# Designing a minibinder against the Rho-binding antiterminator of Pseudoalteromonas

Target sequence: MAKLISCGLYDYFEIVCMRNSEVVVSLKNKQQFSGTAKALIHENGTEFLSLMQSDQTLVNINLTDVTILSACNNAIEHHNFSVSLI

Starting binder sequence: SRAERRLVRIADRILDLAERGEIPPDELIRELKKAIKDVLGAPDPSPEGLLLAEARARRVLRIFPGMADEEFRNLMIKLKRLFERNQPNV

Predicted starting complex, target first:
């Protein structure tokens, strides 16, 4: 059975992709990724954030693995935020 | 707006089915398409309402891509443009 994160939490990921925000994503395993939010992807019942890193590589991050999503370095200050997903 | 809320309600029903591993009936997909049209024609768009509406409709499309015909895809393009025109500039 596929697991979907709540719509309230999903909206934060959609916002950063719509804005192409620079983000820092922290995972349950304590890994951290940073880069530009590019897209949300659904494959085989799983949703991913596609993140463009500074070396121009893409990483696909399973939304259910994320503990903190931070949007940073935006010229419009209220577009910057940090939210706990756990 | 009321149109935006209705769209969100319909999309949430589809997402609830997806969480249970069920496929939405064609009638519900038609309702979602109509709800998108109603949002596009509504006189009172709101930035937050449009965010929710666009995000939920797009999530449905990502989960069930095979149900999107050309009309659905065109409606989503128009909805995205409406959202972009109405986002806050503060």
């Amino acid at each position: 059975m596929a697991k979907l994160i709540s719509c309230g939490l999903y909206d934060y990921f959609e916002i950063v992709c719509m804005r192409n925000s620079e983000v820092v994503v922290s995972l349950k395993n304590k890994q951290q990724f940073s880069g530009t939010a590019k897209a949300l992807i659904h494959e085989n019942g799983t949703e991913f954030l596609s993140l463009m890193q500074s070396d121009q590589t893409l990483v696909n991050i399973n939304l259910t693995d994320v503990t903190i999503l931070s949007a940073c370095n935006n010229a419009i200050e209220h577009h910057n935020f940090s939210v706990s997903l756990i | 707006s009321r149109a935006e809320r209705r769209l969100v309600r319909i999309a949430d029903r589809i997402l609830d089915l997806a969480e249970r591993g069920e496929i939405p009936p064609d009638e519900l997909i038609r309702e979602l398409k109509k709800a998108i049209k109603d949002v596009l024609g509504a006189p009172d768009p709101s930035p937050e309402g449009l965010l929710l509406a666009e995000a939920r409709a797009r999530r449905v499309l990502r989960i069930f891509p095979g149900m999107a015909d050309e009309e659905f895809r065109n409606l989503m393009i128009k909805l995205k443009r409406l959202f972009e025109r109405n986002q806050p500039n503060v």

All structures and binding effects described here are predicted rather than measured, and may be mistaken.

## 1. Q87→H/N89→D

The predicted affinity of Q87→H/N89→D comes out ahead of the starting binder's. Both positions lie in the binder's C-terminal loop, and neither held a steady contact before. H87 still has none, while D89 grazes target I76 and H79.

Elsewhere, binder E19 settles against target L4, binder V90 meets target M18, and binder E54 no longer sits near the like-charged target E14. These shifts may explain the gain, but neither change can be credited alone. The variant becomes the working design.

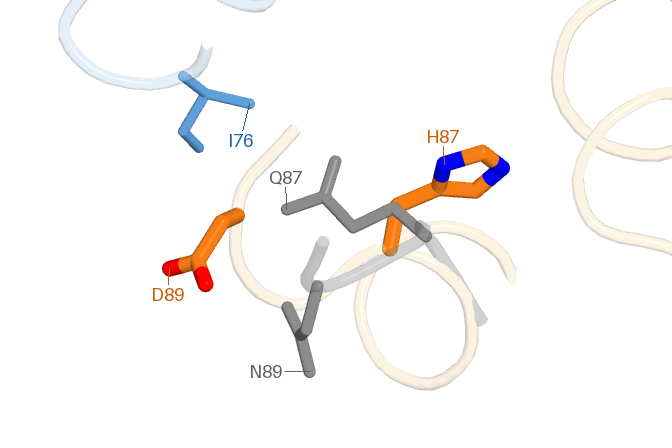
Q87→H/N89→D near target I76, with the old binder laid onto the new pose, old side chains gray, new ones orange and target residues blue. Only one of the repeated predictions is pictured each time, with dashes for its possible hydrogen bonds; the discussion ignores those that don't recur across predictions.

## 2. R59→V

If R59→V is adopted, the binder is expected to fall far behind the working design. In binder helix 3, R59 hydrogen-bonds to the backbone of target I5, lies against Y10 and forms a salt bridge with E47. With valine, no reliable bound structure emerges. A short, uncharged side chain presumably cannot replace arginine's reach and polar tip, so R59 stays.

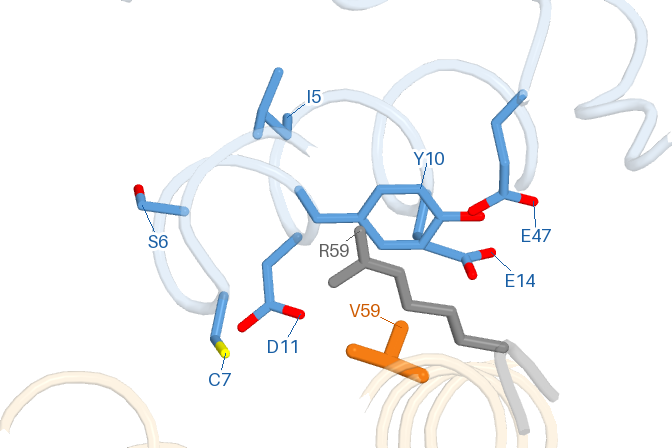
R59→V with target I5, S6, C7, Y10, D11, E14 and E47.

## 3. A55→Q

A55→Q sharply weakens predicted affinity. A55, also in helix 3, rests its methyl group against target E14, and the glutamine variant cannot be placed on the target with confidence. The likely reason is space: where a helix approaches its partner this closely, a longer side chain has nowhere to go. Alanine is kept.

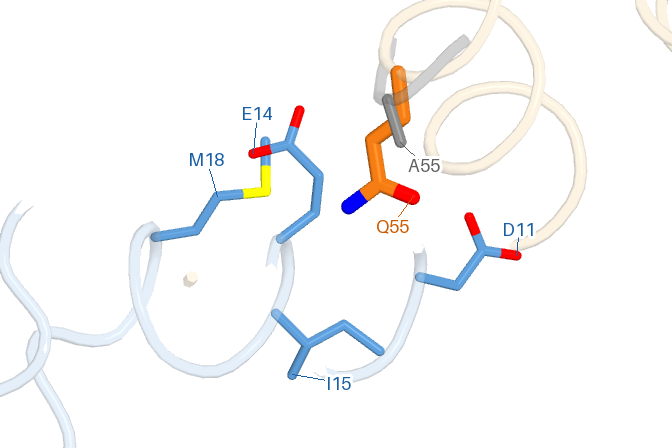
A55→Q with target D11, E14, I15 and M18.

## 4. L51→F

Variant L51→F is modelled as a greatly improved binder. Leucine at this helix 3 position touches target I15 and M18. Phenylalanine keeps those contacts and extends to D11 and E14 on the same target helix. Its broad ring probably covers more of this surface, including the nonpolar stems of the acidic side chains. F51 enters the working design.

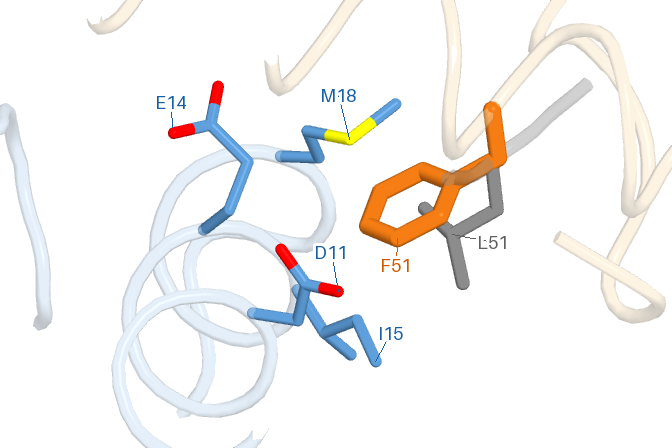
L51→F with target D11, E14, I15 and M18.

## 5. D12→I/R62→L/F83→Y

Computed affinity for D12→I/R62→L/F83→Y comes out far behind that of the working design, and no dependable pose is found. D12 in binder helix 1 only brushed target C7, and F83 in helix 4 lay against target M18. R62 in helix 3 did much more: it hydrogen-bonded to target Y10 and the L40 backbone, paired with E14, and also engaged H42.

Leucine cannot make arginine's side-chain bonds, which makes R62→L the leading suspect, although the changes are not separated. None is retained.

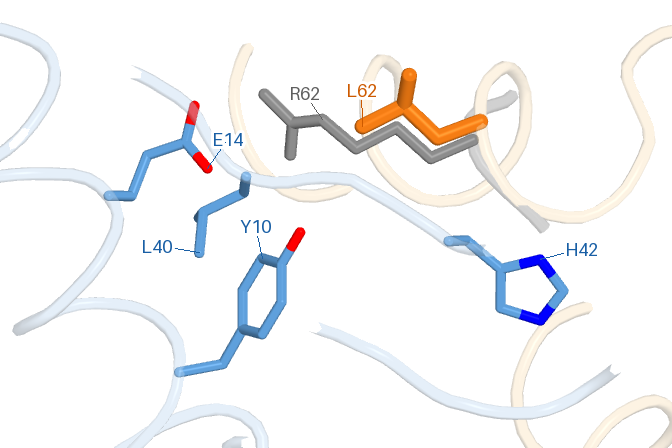
R62→L, with the variant laid onto the earlier pose, beside target Y10, E14, L40 and H42.

## 6. D16→E/E48→R/E54→L

With D16→E/E48→R/E54→L, the working design is predicted to be outperformed by a wide margin. Binder positions 16, in helix 1, and 48, in helix 3, have no steady target contact before or after. E54 had none either, but L54 packs against target M18, and binder D89 now rests on target I76.

Leucine suits a methionine neighbor, and the set also removes negative charge from a helix facing acidic target residues. Either effect could contribute. All three changes are carried forward.

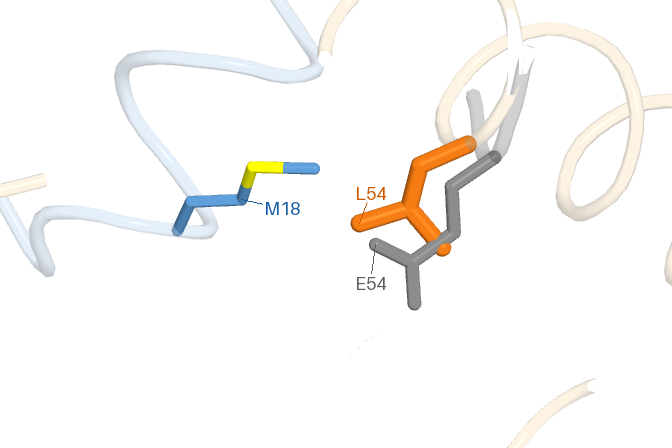
E54→L beside target M18.

## 7. D12→E/F51→E/L54→E

D12→E/F51→E/L54→E greatly lowers predicted affinity. Binder E12 brushes target C7 just as D12 did. E51, however, only grazes target I15 where the ring had covered a broad patch, and E54 gives up target M18 and sits near the like-charged E14. Binder A55 and D89 also lose their packing.

Together the changes seem to trade nonpolar contact for charge repulsion. The working design stands.

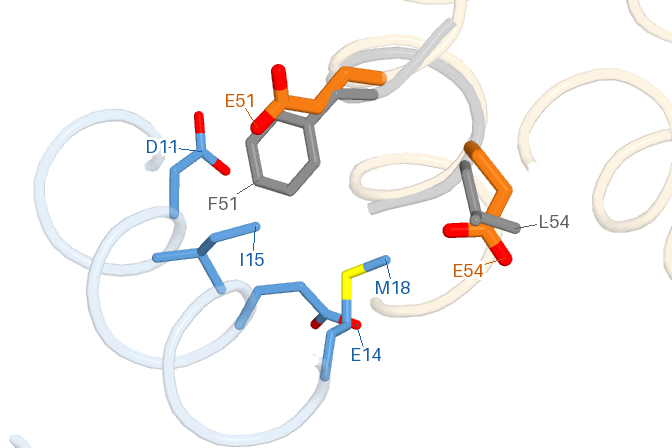
F51→E/L54→E with target D11, E14, I15 and M18.

## 8. F51→L/D89→N

Variant F51→L/D89→N behaves as a poorer binder in the prediction. Binder N89 keeps the contact with target I76, whereas L51 holds target I15 and M18 but no longer reaches D11 or E14. This reverses the change in design 4, so the missing ring is the probable cause. F51 and D89 remain.

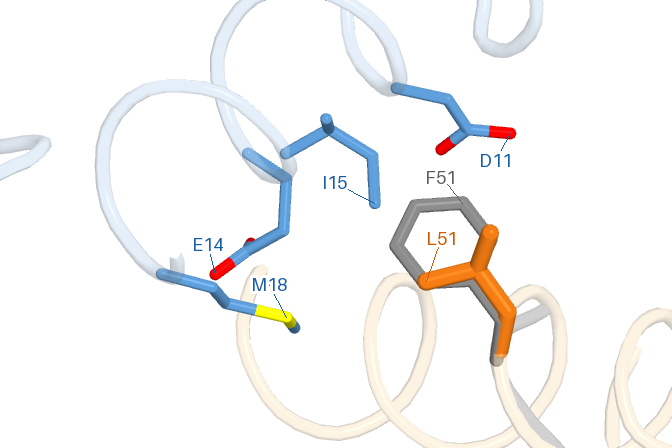
F51→L with target D11, E14, I15 and M18.

## 9. R56→P

The modelled affinity of R56→P falls short of the working design's. R56, in binder helix 3, lies against target C7 and forms a salt bridge with D11; proline does neither. At target M18, binder K80 gains a contact and V90 loses one. The lost arginine interactions probably matter, and proline, which lacks a backbone NH, may also strain the helix. The change is dropped.

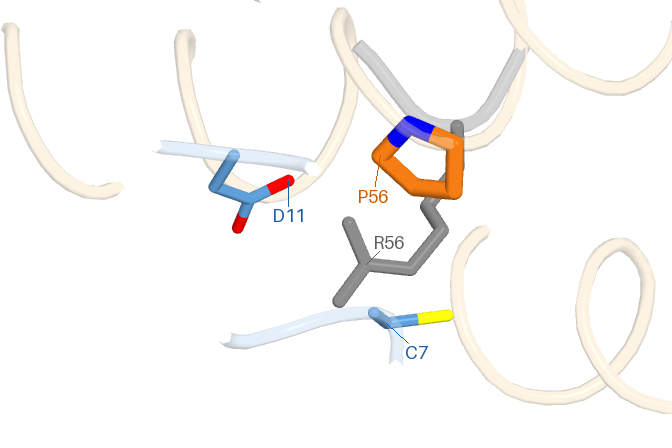
R56→P with target C7 and D11.

## 10. R56→M

If R56→M goes ahead, the working design is expected to be the better binder of the two. Methionine fits a helix well and preserves the contact with target C7, but it cannot pair with D11. Binder R58 gains packing on target E14, while binder D89 and V90 lose theirs on I76 and M18.

Both replacements for R56 lack the salt bridge, which suggests that packing alone is insufficient here. Arginine is retained.

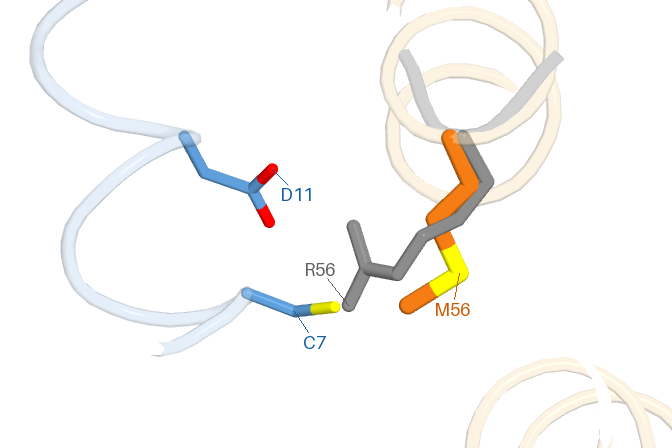
R56→M with target C7 and D11.

## 11. E19→R/L54→E/R62→Q

E19→R/L54→E/R62→Q brings a large drop in predicted affinity. In binder helix 1, R19 keeps the hydrogen bond that E19 made to the target L4 backbone and adds contact with I5 and S6. But E54 leaves target M18, and Q62 merely rests on target H42, without arginine's bonds to Y10, E14 and L40. Binder F51, I63 and F83 also shed contacts.

The losses at positions 54 and 62 plausibly outweigh anything gained at 19. The set is discarded.

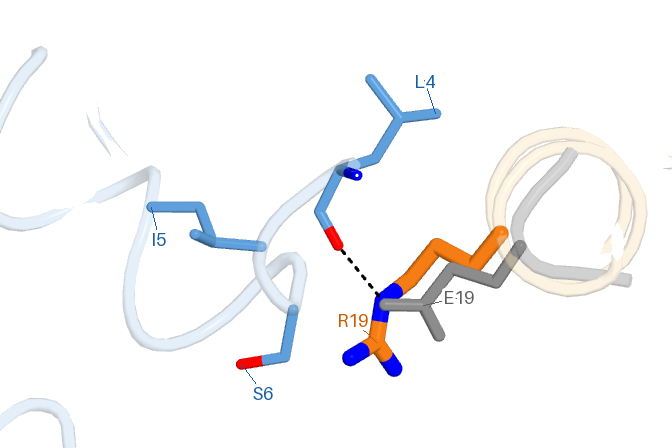
E19→R, with the old binder laid onto the new pose, beside target L4, I5 and S6.

## 12. F51→W/R59→W/R62→W

Variant F51→W/R59→W/R62→W is computed to be a severely compromised binder, with no trustworthy placement on the target. It removes the arginines that pair with target E47 and E14 and crowds bulky rings onto one face of binder helix 3. Lost charge, excess size or both could be responsible, and W51 cannot be judged separately. The working design is unchanged.

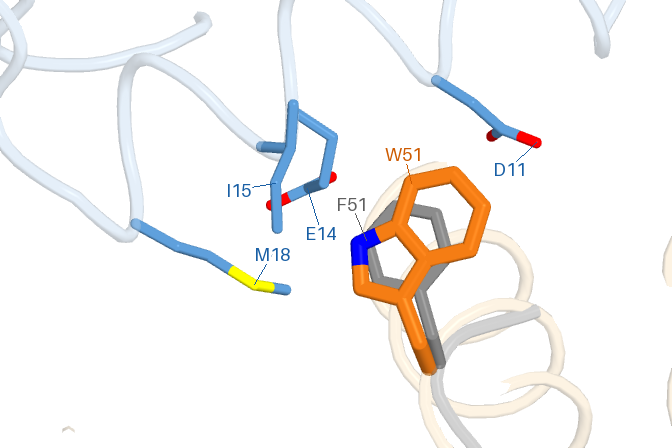
F51→W, with the variant laid onto the earlier pose, beside target D11, E14, I15 and M18.

## 13. L52→F

The predicted affinity of L52→F comes out about even with the working design's. Both side chains only skim target D11. Although position 52 adjoins F51 in sequence, each step along a helix turns a side chain by about 100 degrees, and this ring apparently finds little target surface to cover. L52 stays.

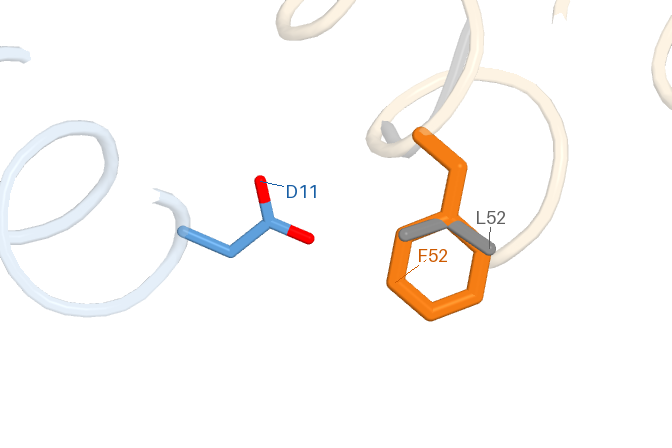
L52→F near target D11.

## 14. A18→V/I63→Y

Adopting A18→V/I63→Y is predicted to leave the binder far behind the working design. In binder helix 1, A18 lightly touched target M1 and L4, and V18 packs against L4. In helix 3, Y63 keeps isoleucine's contacts with target L4 and H42 and adds E47, while binder R59 also comes against L4.

The contacts do not explain the loss. Crowding around target L4 is one possibility, since both side chains grow. Neither change is kept.

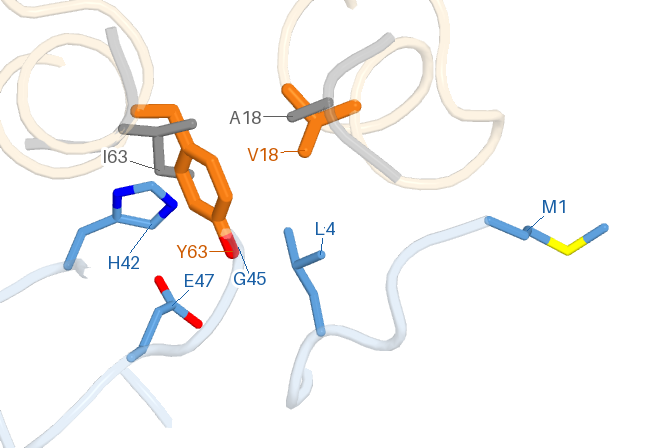
A18→V/I63→Y with target M1, L4, H42, G45 and E47.

## 15. E19→Q/R58→G

E19→Q/R58→G weakens computed affinity. Binder Q19 reproduces glutamate's packing and backbone hydrogen bond at target L4. In helix 3, G58 loses the salt bridge to target E14, and binder R62 loses its bond to the target L40 backbone. Position 58 is the likelier cause, because glycine both removes a charge and tends to loosen helices. The working design keeps E19 and R58.

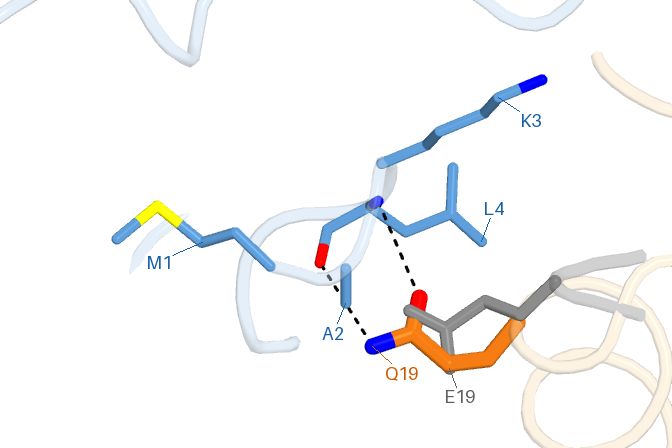
E19→Q with target M1, A2, K3 and L4.

## 16. R59→W/D89→S

Variant R59→W/D89→S is modelled as a much weaker binder. W59 lies against target L4, C7, Y10 and E47 and hydrogen-bonds to E47, but the salt bridge and the bond to the I5 backbone are gone. Binder S89 still rests on target I76, while V90 leaves target M18.

Read alongside design 2, this suggests that position 59 needs arginine's charge and hydrogen bonds, for which extra packing is no substitute. The pair is not adopted.

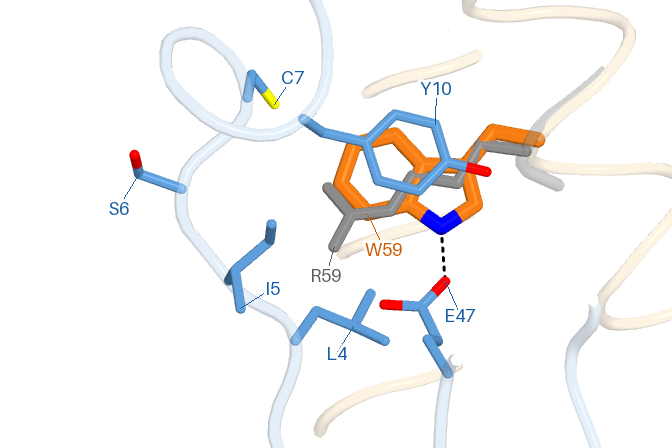
R59→W with target L4, I5, S6, C7, Y10 and E47.

## 17. F51→Y

The expected affinity of F51→Y comes out behind the working design's. Tyrosine retains the ring contacts with target D11, E14, I15 and M18 and adds a hydrogen bond to the D11 backbone, so the contacts alone do not account for the decline. Burying a hydroxyl group may cost more in lost hydration than the new bond repays. F51 is kept.

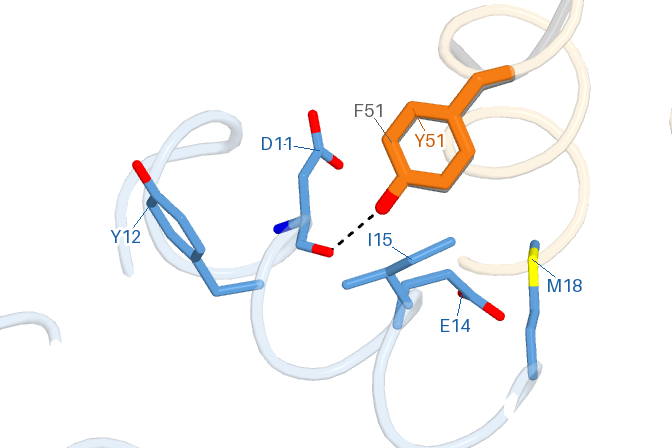
F51→Y with target D11, Y12, E14, I15 and M18.

## 18. R58→K

If R58→K is made, the working design is predicted to be roughly matched. Lysine preserves the salt bridge with target E14 and also packs against that residue. Considered with the glycine variant, this implies that a long, positive side chain is useful here and that either kind will serve. With no clear gain, R58 stays.

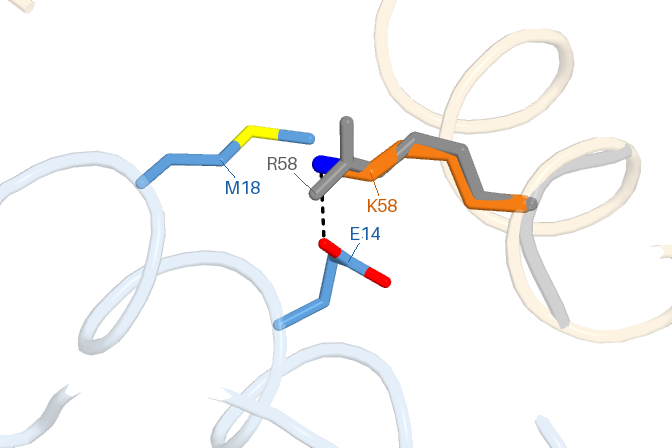
R58→K with target E14 and M18.

## 19. D89→S

D89→S leaves predicted affinity essentially as it is. Aspartate in the binder's terminal loop rests on target I76, whereas serine only brushes I76 and H79. This peripheral contact appears to contribute little, which points to R59→W as the main cause of the loss in design 16. D89 is retained.

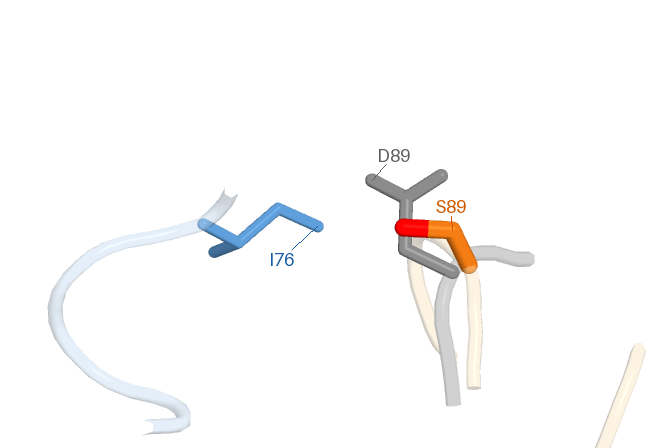
D89→S near target I76.

## The final design and what the target favors

The best design overall is design 6, which carries D16→E/E48→R/L51→F/E54→L/Q87→H/N89→D. It has a confidently modelled interface and is predicted to bind far better than the starting binder.

Final binder sequence: SRAERRLVRIADRILELAERGEIPPDELIRELKKAIKDVLGAPDPSPRGLFLALARARRVLRIFPGMADEEFRNLMIKLKRLFERNHPDV

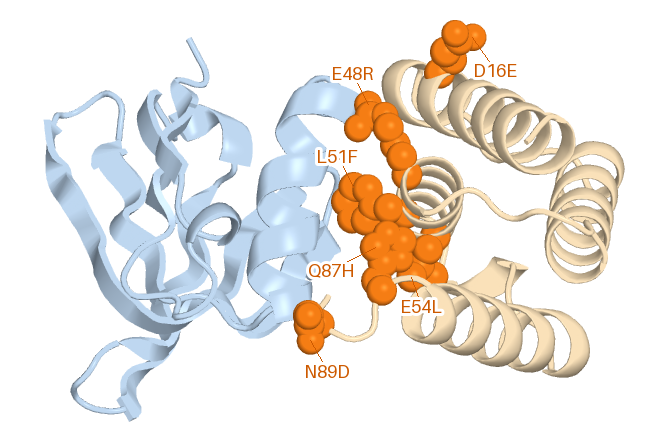
The whole final complex, with the target pale blue, the binder pale orange and side chains that differ from the start shown as orange spheres.

The predictions favor an interface carried by binder helix 3, with a nonpolar end and a positively charged stretch. At the nonpolar end, they prefer phenylalanine at 51, over target I15 and M18, and a small side chain at 55, against target E14. The best design also surrounds target M18 with binder L54, F83 and V90, although their separate contributions are untested.

Along the charged stretch, the predictions favor arginine at binder position 56 for target D11, arginine or lysine at 58 for E14, and arginine at 59 for E47 and the I5 backbone. Arginine at 62, bonded to target Y10, E14 and L40, also looks important, though it is only ever changed alongside other residues. Binder positions 52 and 89 tolerate the single changes tried.

The predictions argue against acidic residues at binder positions 51 and 54, a hydroxyl on the ring at 51, added bulk at 55 or at 18 and 63 together, and uncharged replacements for the interface arginines, even when these touch more of the target.